User: The target is a META domain-containing protein from Gemmobacter, possibly just one domain of it, and the binder is a 67-residue minibinder.

Target sequence: MKRPVLATTTVLAATLSLAACQPTSEATPSSEAVAKEWQLVGFSGDSLPPRVTMDLREAGKASGQAPCNRWFGAVEGSLPDFRIGQAGATRMACPDLEAEGAFLTALGQISTAAIEGDKLILTGSDGVRMEFTAKAP

Starting binder: DDYDEVMRYIMNNPPANPESKEEAREYADRVERELEEALERGGKFSEVEREFIMGTIEQYRNYFDRQ

Predicted complex (target, then binder):
Amino acid sequence: MKRPVLATTTVLAATLSLAACQPTSEATPSSEAVAKEWQLVGFSGDSLPPRVTMDLREAGKASGQAPCNRWFGAVEGSLPDFRIGQAGATRMACPDLEAEGAFLTALGQISTAAIEGDKLILTGSDGVRMEFTAKAP
Amino acid sequence: DDYDEVMRYIMNNPPANPESKEEAREYADRVERELEEALERGGKFSEVEREFIMGTIEQYRNYFDRQ
């Protein structure tokens, strides 16, 4: 009976696809790189709020100094997603309260964290950007 | 957790721009007492968490004491 189909199926080894020319996923900072004390050195607003710090050494928590007040909140999201929720601050008035308001407003807009060397870069909505450097030991 | 309890006290009870050294000191003393009571109940605070709470206490104590 007739039926040997000599179909030498050419396996067009799509060999090109195996090279895994996939870019490395370098956008995700490690939790160890983030878990430091930070000082604000760059700000997308009109002027740099003075005396701003962010302490991220305790997982899930953020705290620090704002121009007039101490501030704290919860760290939400999985890196590179990064948000500060449930933020609170003390209520001292001082000459830099407007700058403090600008910092705290911008902090509420942050959604993403990146590490560039020893710098922490926070970005969010409306072009918000903050740049922190690790505090000297 | 115990840190969150102390931070809730800090957030809910700060004097808005304390008018006197006595008012600032009273607030600092209350925060310290909340921390001490939590520790007596077996509360646990990391070194970082304690540093922040102590720093908040000292900010209010020192604001007028260095005048």
């Amino acid at each position: 009976m007739k039926r040997p189909v000599l179909a030498t199926t050419t396996v067009l080894a799509a060999t090109l696809s195996l090279a895994a020319c996939q870019p490395t996923s370098e956008a995700t900072p490690s939790s160890e790189a983030v878990a430091k004390e930070w000082q604000l050195v760059g700000f997308s607003g009109d002027s740099l709020p003075p005396r701003v710090t962010m302490d991220l050494r305790e997982a899930g928590k953020a705290s620090g100094q704002a121009p007039c007040n101490r501030w704290f909140g919860a760290v939400e999201g999985s890196l590179p997603d990064f948000r500060i929720g449930q933020a609170g601050a003390t209520r001292m008035a001082c000459p830099d309260l407007e700058a403090e308001g600008a910092f705290l407003t911008a902090l509420g807009q942050i959604s993403t964290a990146a590490i560039e060397g020893d710098k922490l870069i926070l970005t969010g909505s409306d072009g918000v950007r903050m740049e922190f450097t690790a505090k000297a030991p | 957790d115990d840190y969150d309890e102390v931070m809730r006290y800090i957030m809910n009870n700060p004097p808005a721009n304390p008018e006197s050294k006595e008012e600032a000191r009273e607030y600092a003393d209350r925060v310290e007492r909340e921390l001490e009571e939590a520790l007596e109940r077996g509360g646990k605070f990391s070194e970082v968490e304690r540093e922040f709470i102590m720093g908040t206490i000292e900010q209010y104590r020192n604001y007028f004491d260095r005048q």

What is the site like?

Advisor: Target strands present Lys61, Ser63, Arg70 and Phe72, while loops add Arg57, Glu58 and the stretch around Met92. The binder meets them mainly through its first and third helices. The structures and binding effects described here are plausible, but all are computed rather than measured.

User: Each mutant alters the baseline, the best binder so far. What about Met7 to His, Phe52 to Tyr and Tyr63 to Arg?

Advisor: The mutant ranks far worse, with no reliable placement. Met7 and Phe52 originally lie against target Phe72, and Tyr63 against target Met92. Added polarity may spoil these greasy contacts, though no single mutation can be blamed.

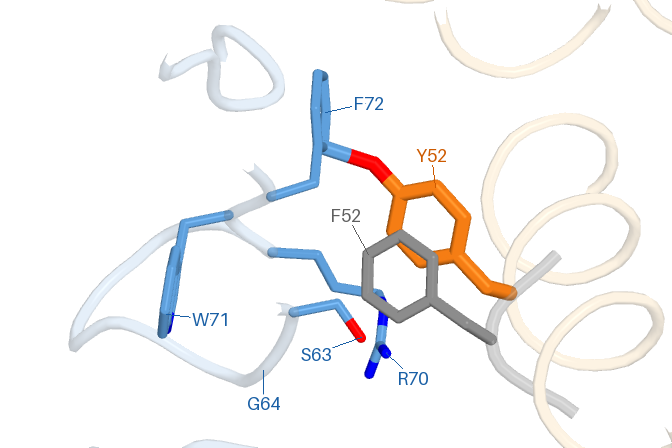
Phe52 to Tyr near target Arg70 and Phe72, with the old side chain gray, the new one orange and target residues blue. Here and below, any dashes link polar atoms that lie close in one sampled model; the discussion ignores those that don't recur across predictions.

User: Glu49 to Trp, Phe52 to Met and Tyr60 to Trp?

Advisor: Computed binding falls sharply, and the pose is uncertain. The mutant gives up Glu49's salt bridge to target Lys61 and the central Phe52 ring, while enlarging the side chain beside target Met92.

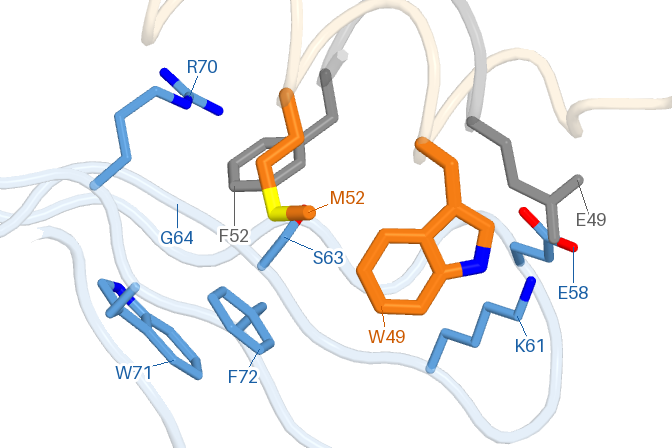
Phe52 to Met and Glu49 to Trp, with target Glu58, Lys61 and Phe72.

User: Val48 to Glu?

Advisor: It ranks worse and has no dependable pose. Valine rests against target Arg57. Glutamate could pair with that arginine, but nearby target Asp55 and Glu58 may repel it.

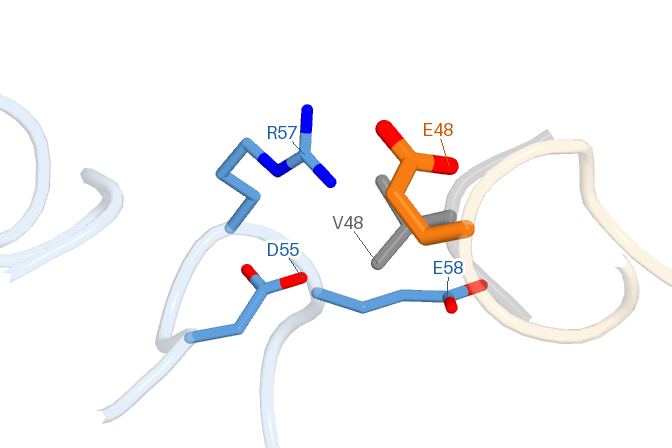
Val48 to Glu beside target Asp55, Arg57 and Glu58.

User: Tyr3 to Leu?

Advisor: The modelled interface deteriorates, leaving the binder's position unclear. Tyrosine lies along target Lys61, and leucine may lack the reach or flat face of a ring.

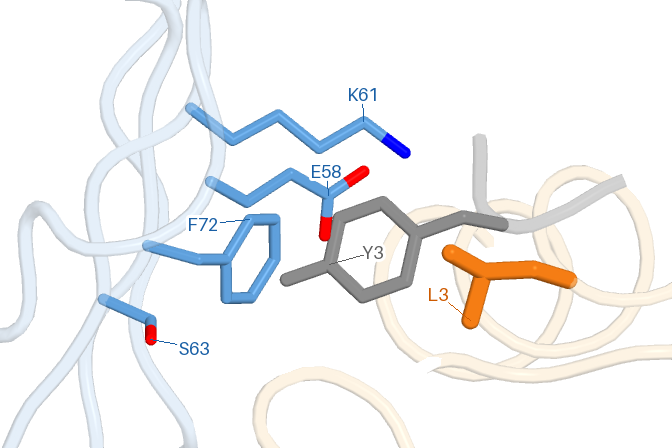
Tyr3 to Leu near target Lys61 and Phe72.

User: Gly55 to Asp?

Advisor: Computed binding goes up greatly, making this the new baseline. Glycine only grazes target Arg70, whereas aspartate forms a salt bridge with it, the likely source of the gain. Binder Ile10 also reaches target Phe72, and binder Pro18 meets target Met92 and makes a backbone hydrogen bond with target Ala93.

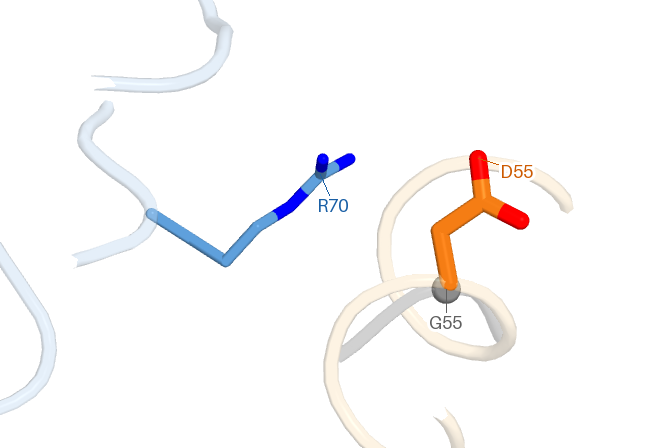
Gly55 to Asp beside target Arg70.

User: Ser46 to Tyr, Val48 to Trp and Thr56 to Trp?

Advisor: This ranks far worse, without a trustworthy pose. The small originals fit against target Glu58, Arg57 and Arg70, respectively, with serine making a hydrogen bond. Three large aromatics probably crowd the interface.

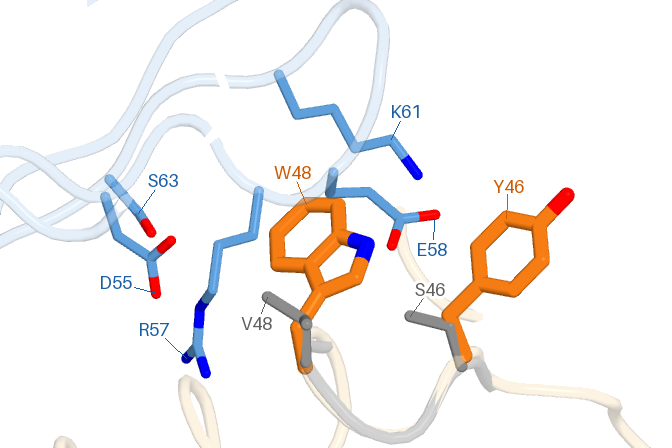
Val48 to Trp and Ser46 to Tyr, laid onto the baseline pose near target Arg57 and Glu58.

User: Met11 to Tyr, Glu19 to Leu and Phe52 to Val?

Advisor: The modelled interaction gets weaker. Phe52 spans target Ser63, Gly64, Arg70 and Phe72, but valine reaches only Ser63. Tyr11 also drops methionine's contact with target Phe72, and Leu19 leaves target Ala93. Thinner coverage of the strands may be the cost.

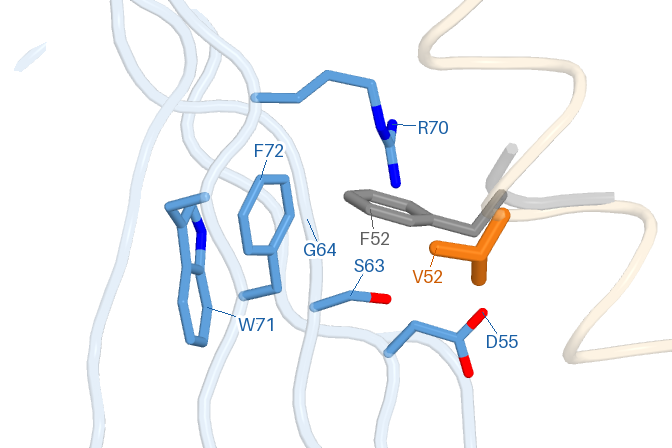
Phe52 to Val, with target Ser63, Gly64, Arg70 and Phe72.

User: Glu19 to Pro, Glu34 to Met and Asp55 to Gly?

Advisor: Computed binding drops steeply. Position 34 stays off the target, and Pro19 loses contact with target Ala93. Glycine removes the salt bridge to target Arg70, probably undoing the earlier gain.

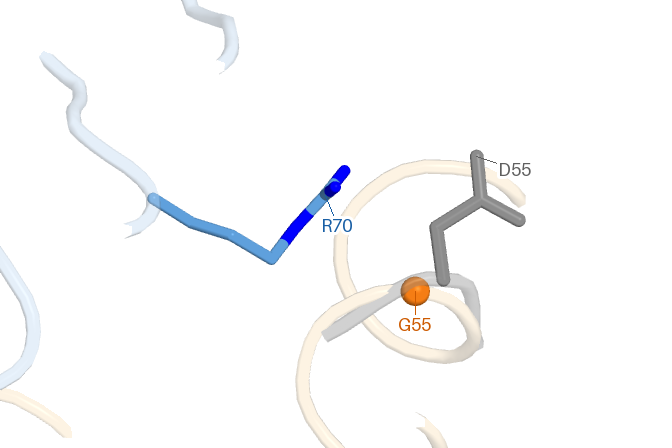
Asp55 to Gly next to target Arg70.

User: Val48 to Ile?

Advisor: The modelled interface deteriorates greatly. Both side chains touch target Arg57, though binder Gln59 loses a hydrogen bond to the backbone of target Cys68. The extra carbon might nudge the helix, but the contacts hardly explain so large a drop.

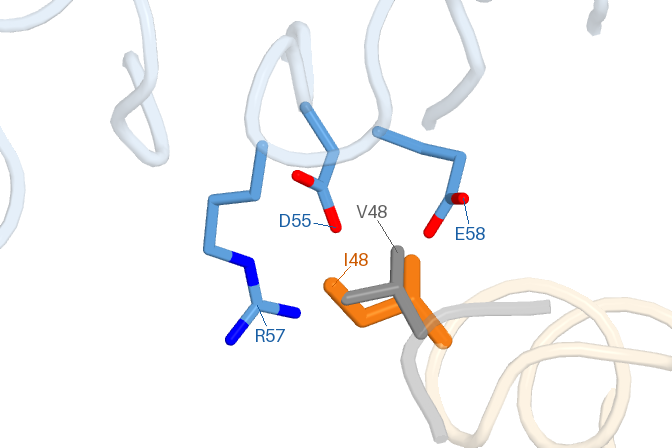
Val48 to Ile near target Asp55, Arg57 and Glu58.

User: Tyr3 to Phe, Asp4 to Val and Asp55 to Asn?

Advisor: The mutant ranks much worse. The ring at position 3 moves from target Lys61 to Phe72, and Val4 makes no lasting contact. Asparagine resembles aspartate but is neutral and only brushes target Arg70, which suggests that the charge matters.

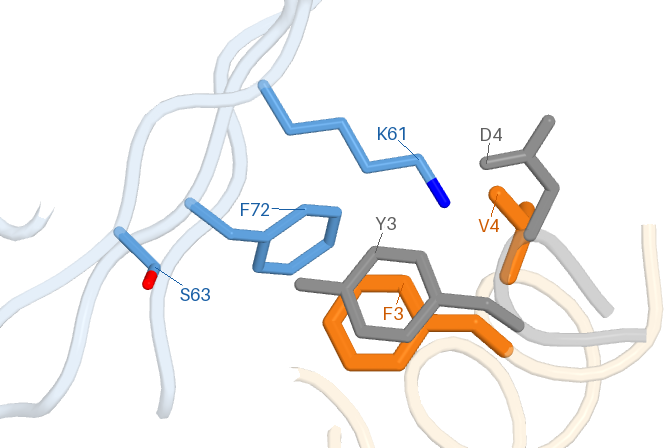
Tyr3 to Phe and Asp4 to Val, with target Lys61, Ser63 and Phe72.

User: Glu51 to Arg?

Advisor: The modelled interaction becomes much weaker. Glutamate forms a salt bridge with target Arg57, despite sitting near target Glu37 and Asp55. Arginine puts a positive charge beside Arg57 instead, presumably turning attraction into repulsion.

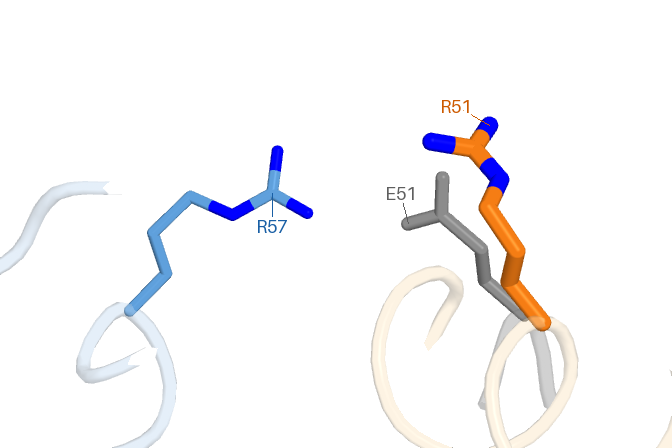
Glu51 to Arg facing target Arg57.

User: Pro15 to Leu?

Advisor: Computed binding goes down. Either residue only skims target Arg91 and Met92. Binder Pro18 loses its contacts while binder Ala16 gains a backbone hydrogen bond to target Ala93, so proline may help shape this binder loop.

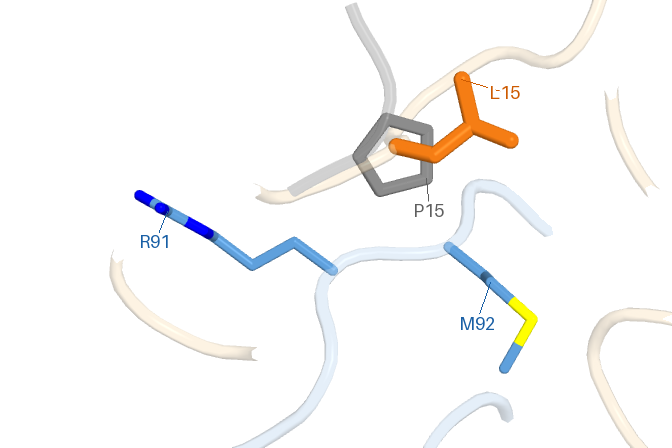
Pro15 to Leu near target Arg91 and Met92.

User: Met7 to Asp, Ser46 to Arg and Tyr63 to Trp?

Advisor: It ranks far worse and cannot be placed reliably. Aspartate is an unlikely partner for target Phe72, and arginine replaces the serine bonded to target Glu58. Tryptophan lacks the hydroxyl of Tyr63, which lies against target Met92 and hydrogen-bonds to the backbone of target Ala93.

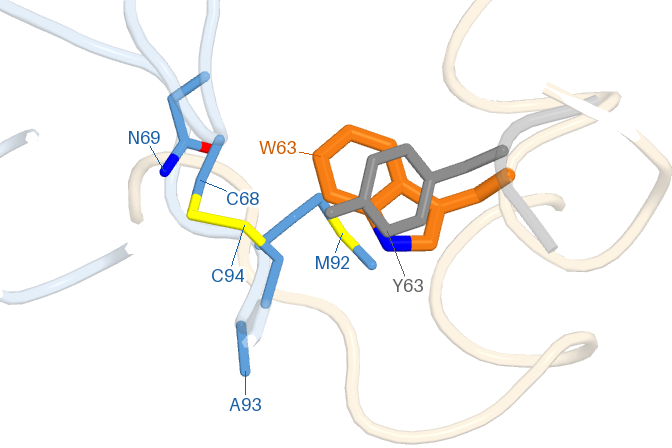
Tyr63 to Trp, laid onto the baseline pose near target Met92, Ala93 and Cys94.

User: Tyr3 to Phe, Glu32 to Arg and Gln59 to Asp?

Advisor: The modelled interface improves, and all three carry into the new baseline. Asp59 trades glutamine's hydrogen bonds to target Gln65 and Cys68 for a second salt bridge to target Arg70. Phe3 shifts to target Phe72, while position 32 remains off the target. Binder Arg8 and Tyr27 gain hydrogen bonds to the target backbone as the Ile10 and Pro18 contacts disappear. The bridge is a plausible cause, but it is not tested alone.

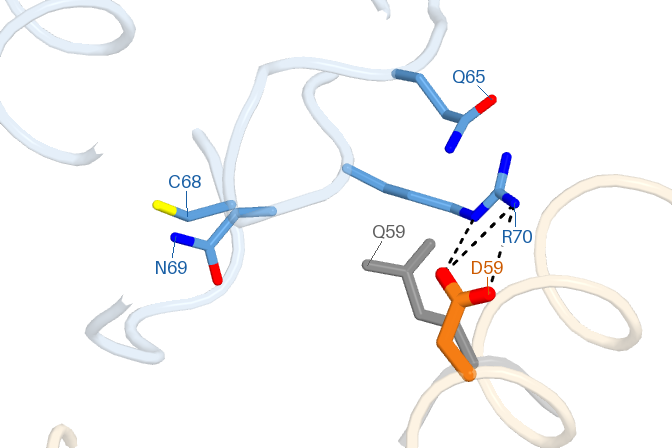
Gln59 to Asp among target Gln65, Cys68, Asn69 and Arg70.

User: Ala16 to Asp, Val48 to Ile and Glu51 to Arg?

Advisor: Computed binding declines, and the pose shifts. Position 16 stays clear of the target. Ile48 leaves target Arg57 but touches more of the strands, and Arg51 pairs with target Glu37 and Asp55 while still near Arg57. These gains apparently fail to offset the losses, including binder Asp1's salt bridge to target Lys61.

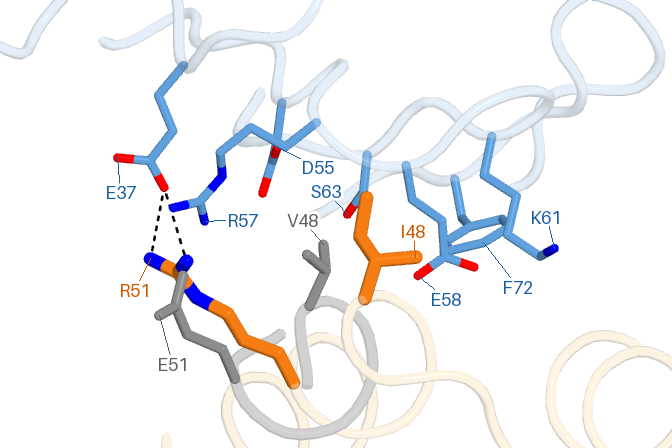
Val48 to Ile and Glu51 to Arg, with target Glu37, Asp55, Arg57 and Glu58.

User: Ala28 to Phe, Glu49 to Phe and Tyr63 to Leu?

Advisor: The modelled interaction weakens markedly. Phe28 gains contact with target Arg91 and Met92, and Leu63 still reaches Met92. Phe49, however, cannot keep the salt bridge to target Lys61, which may contribute to the loss.

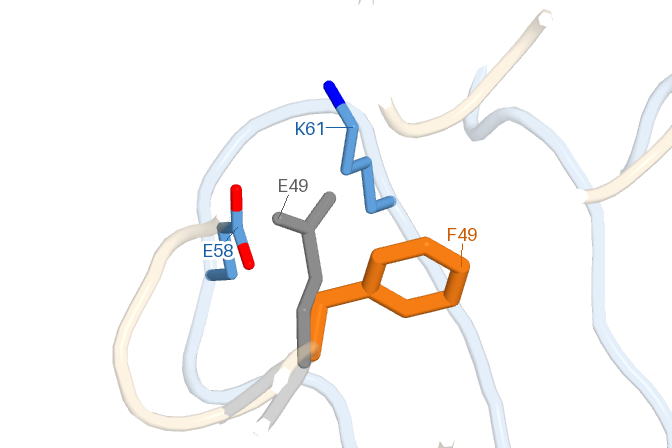
Glu49 to Phe near target Glu58 and Lys61.

User: Val48 to Ile on this baseline?

Advisor: It ranks worse here too. Isoleucine keeps valine's partners, target Arg57 and Glu58, while binder Tyr27 loses its hold on target Arg91 and Met92. Extra bulk may disturb how the whole binder sits.

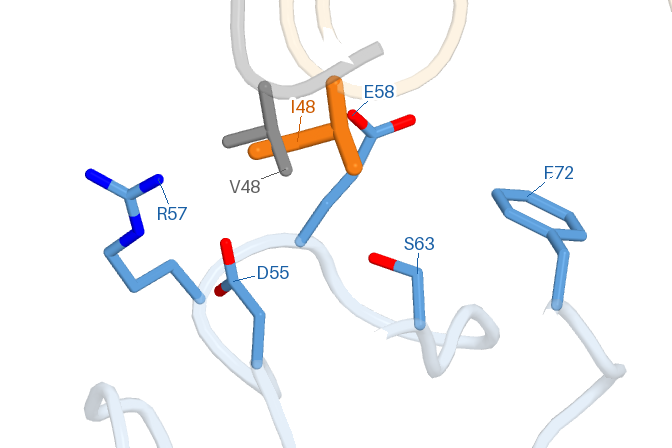
Val48 to Ile beside target Arg57 and Glu58.

User: Ile10 to Leu, Met11 to Asn and Pro15 to Val?

Advisor: Computed binding is far lower. Leu10 reaches target Phe72, but Asn11, while still touching it, loses methionine's contacts with target Gly88 and Arg91. Val15 also draws away from Arg91, so a looser grip on that loop may be responsible.

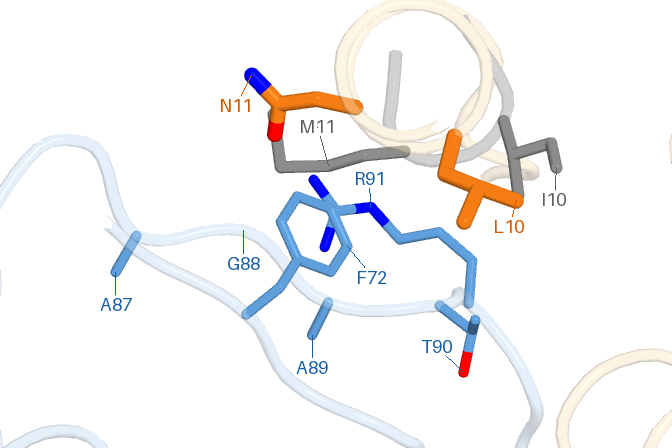
Met11 to Asn and Ile10 to Leu near target Phe72, Gly88 and Arg91.

User: Which design ranks best overall?

Advisor: The one combining Tyr3 to Phe, Glu32 to Arg, Gly55 to Asp and Gln59 to Asp. It ranks far better than the start, with a confidently predicted interface.

Final binder: DDFDEVMRYIMNNPPANPESKEEAREYADRVRRELEEALERGGKFSEVEREFIMDTIEDYRNYFDRQ

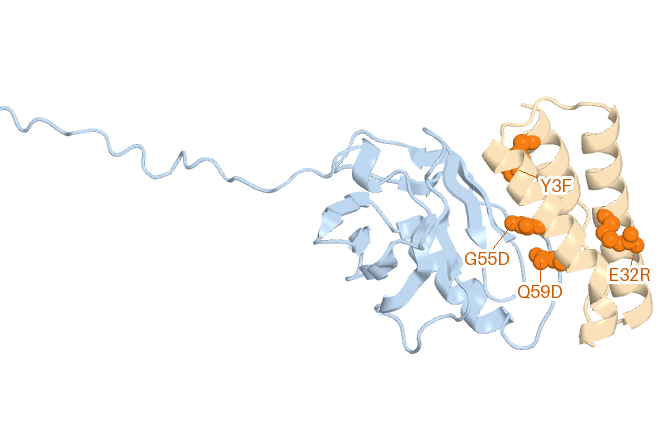
The final complex, with the target pale blue, the binder pale orange and side chains that differ from the start as orange spheres.

User: What does this target want from a binder?

Advisor: The predictions favor acids facing its basic residues. Binder Asp55 at target Arg70 has the clearest support, with Asp59 alongside it. Binder Glu51 pairs with target Arg57, and Asp1 and Glu49 with target Lys61.

They also favor nonpolar cover for target Phe72 from binder Phe3, Met7, Met11 and Phe52, and tyrosines at binder positions 27, 60 and 63 against target Met92, although most of these are tested only in combinations or not at all.

Keep the compact valine at binder position 48, a ring at 3 and proline at 15. Avoid removing the charge at 55, reversing it at 51, or crowding the third helix with large aromatics.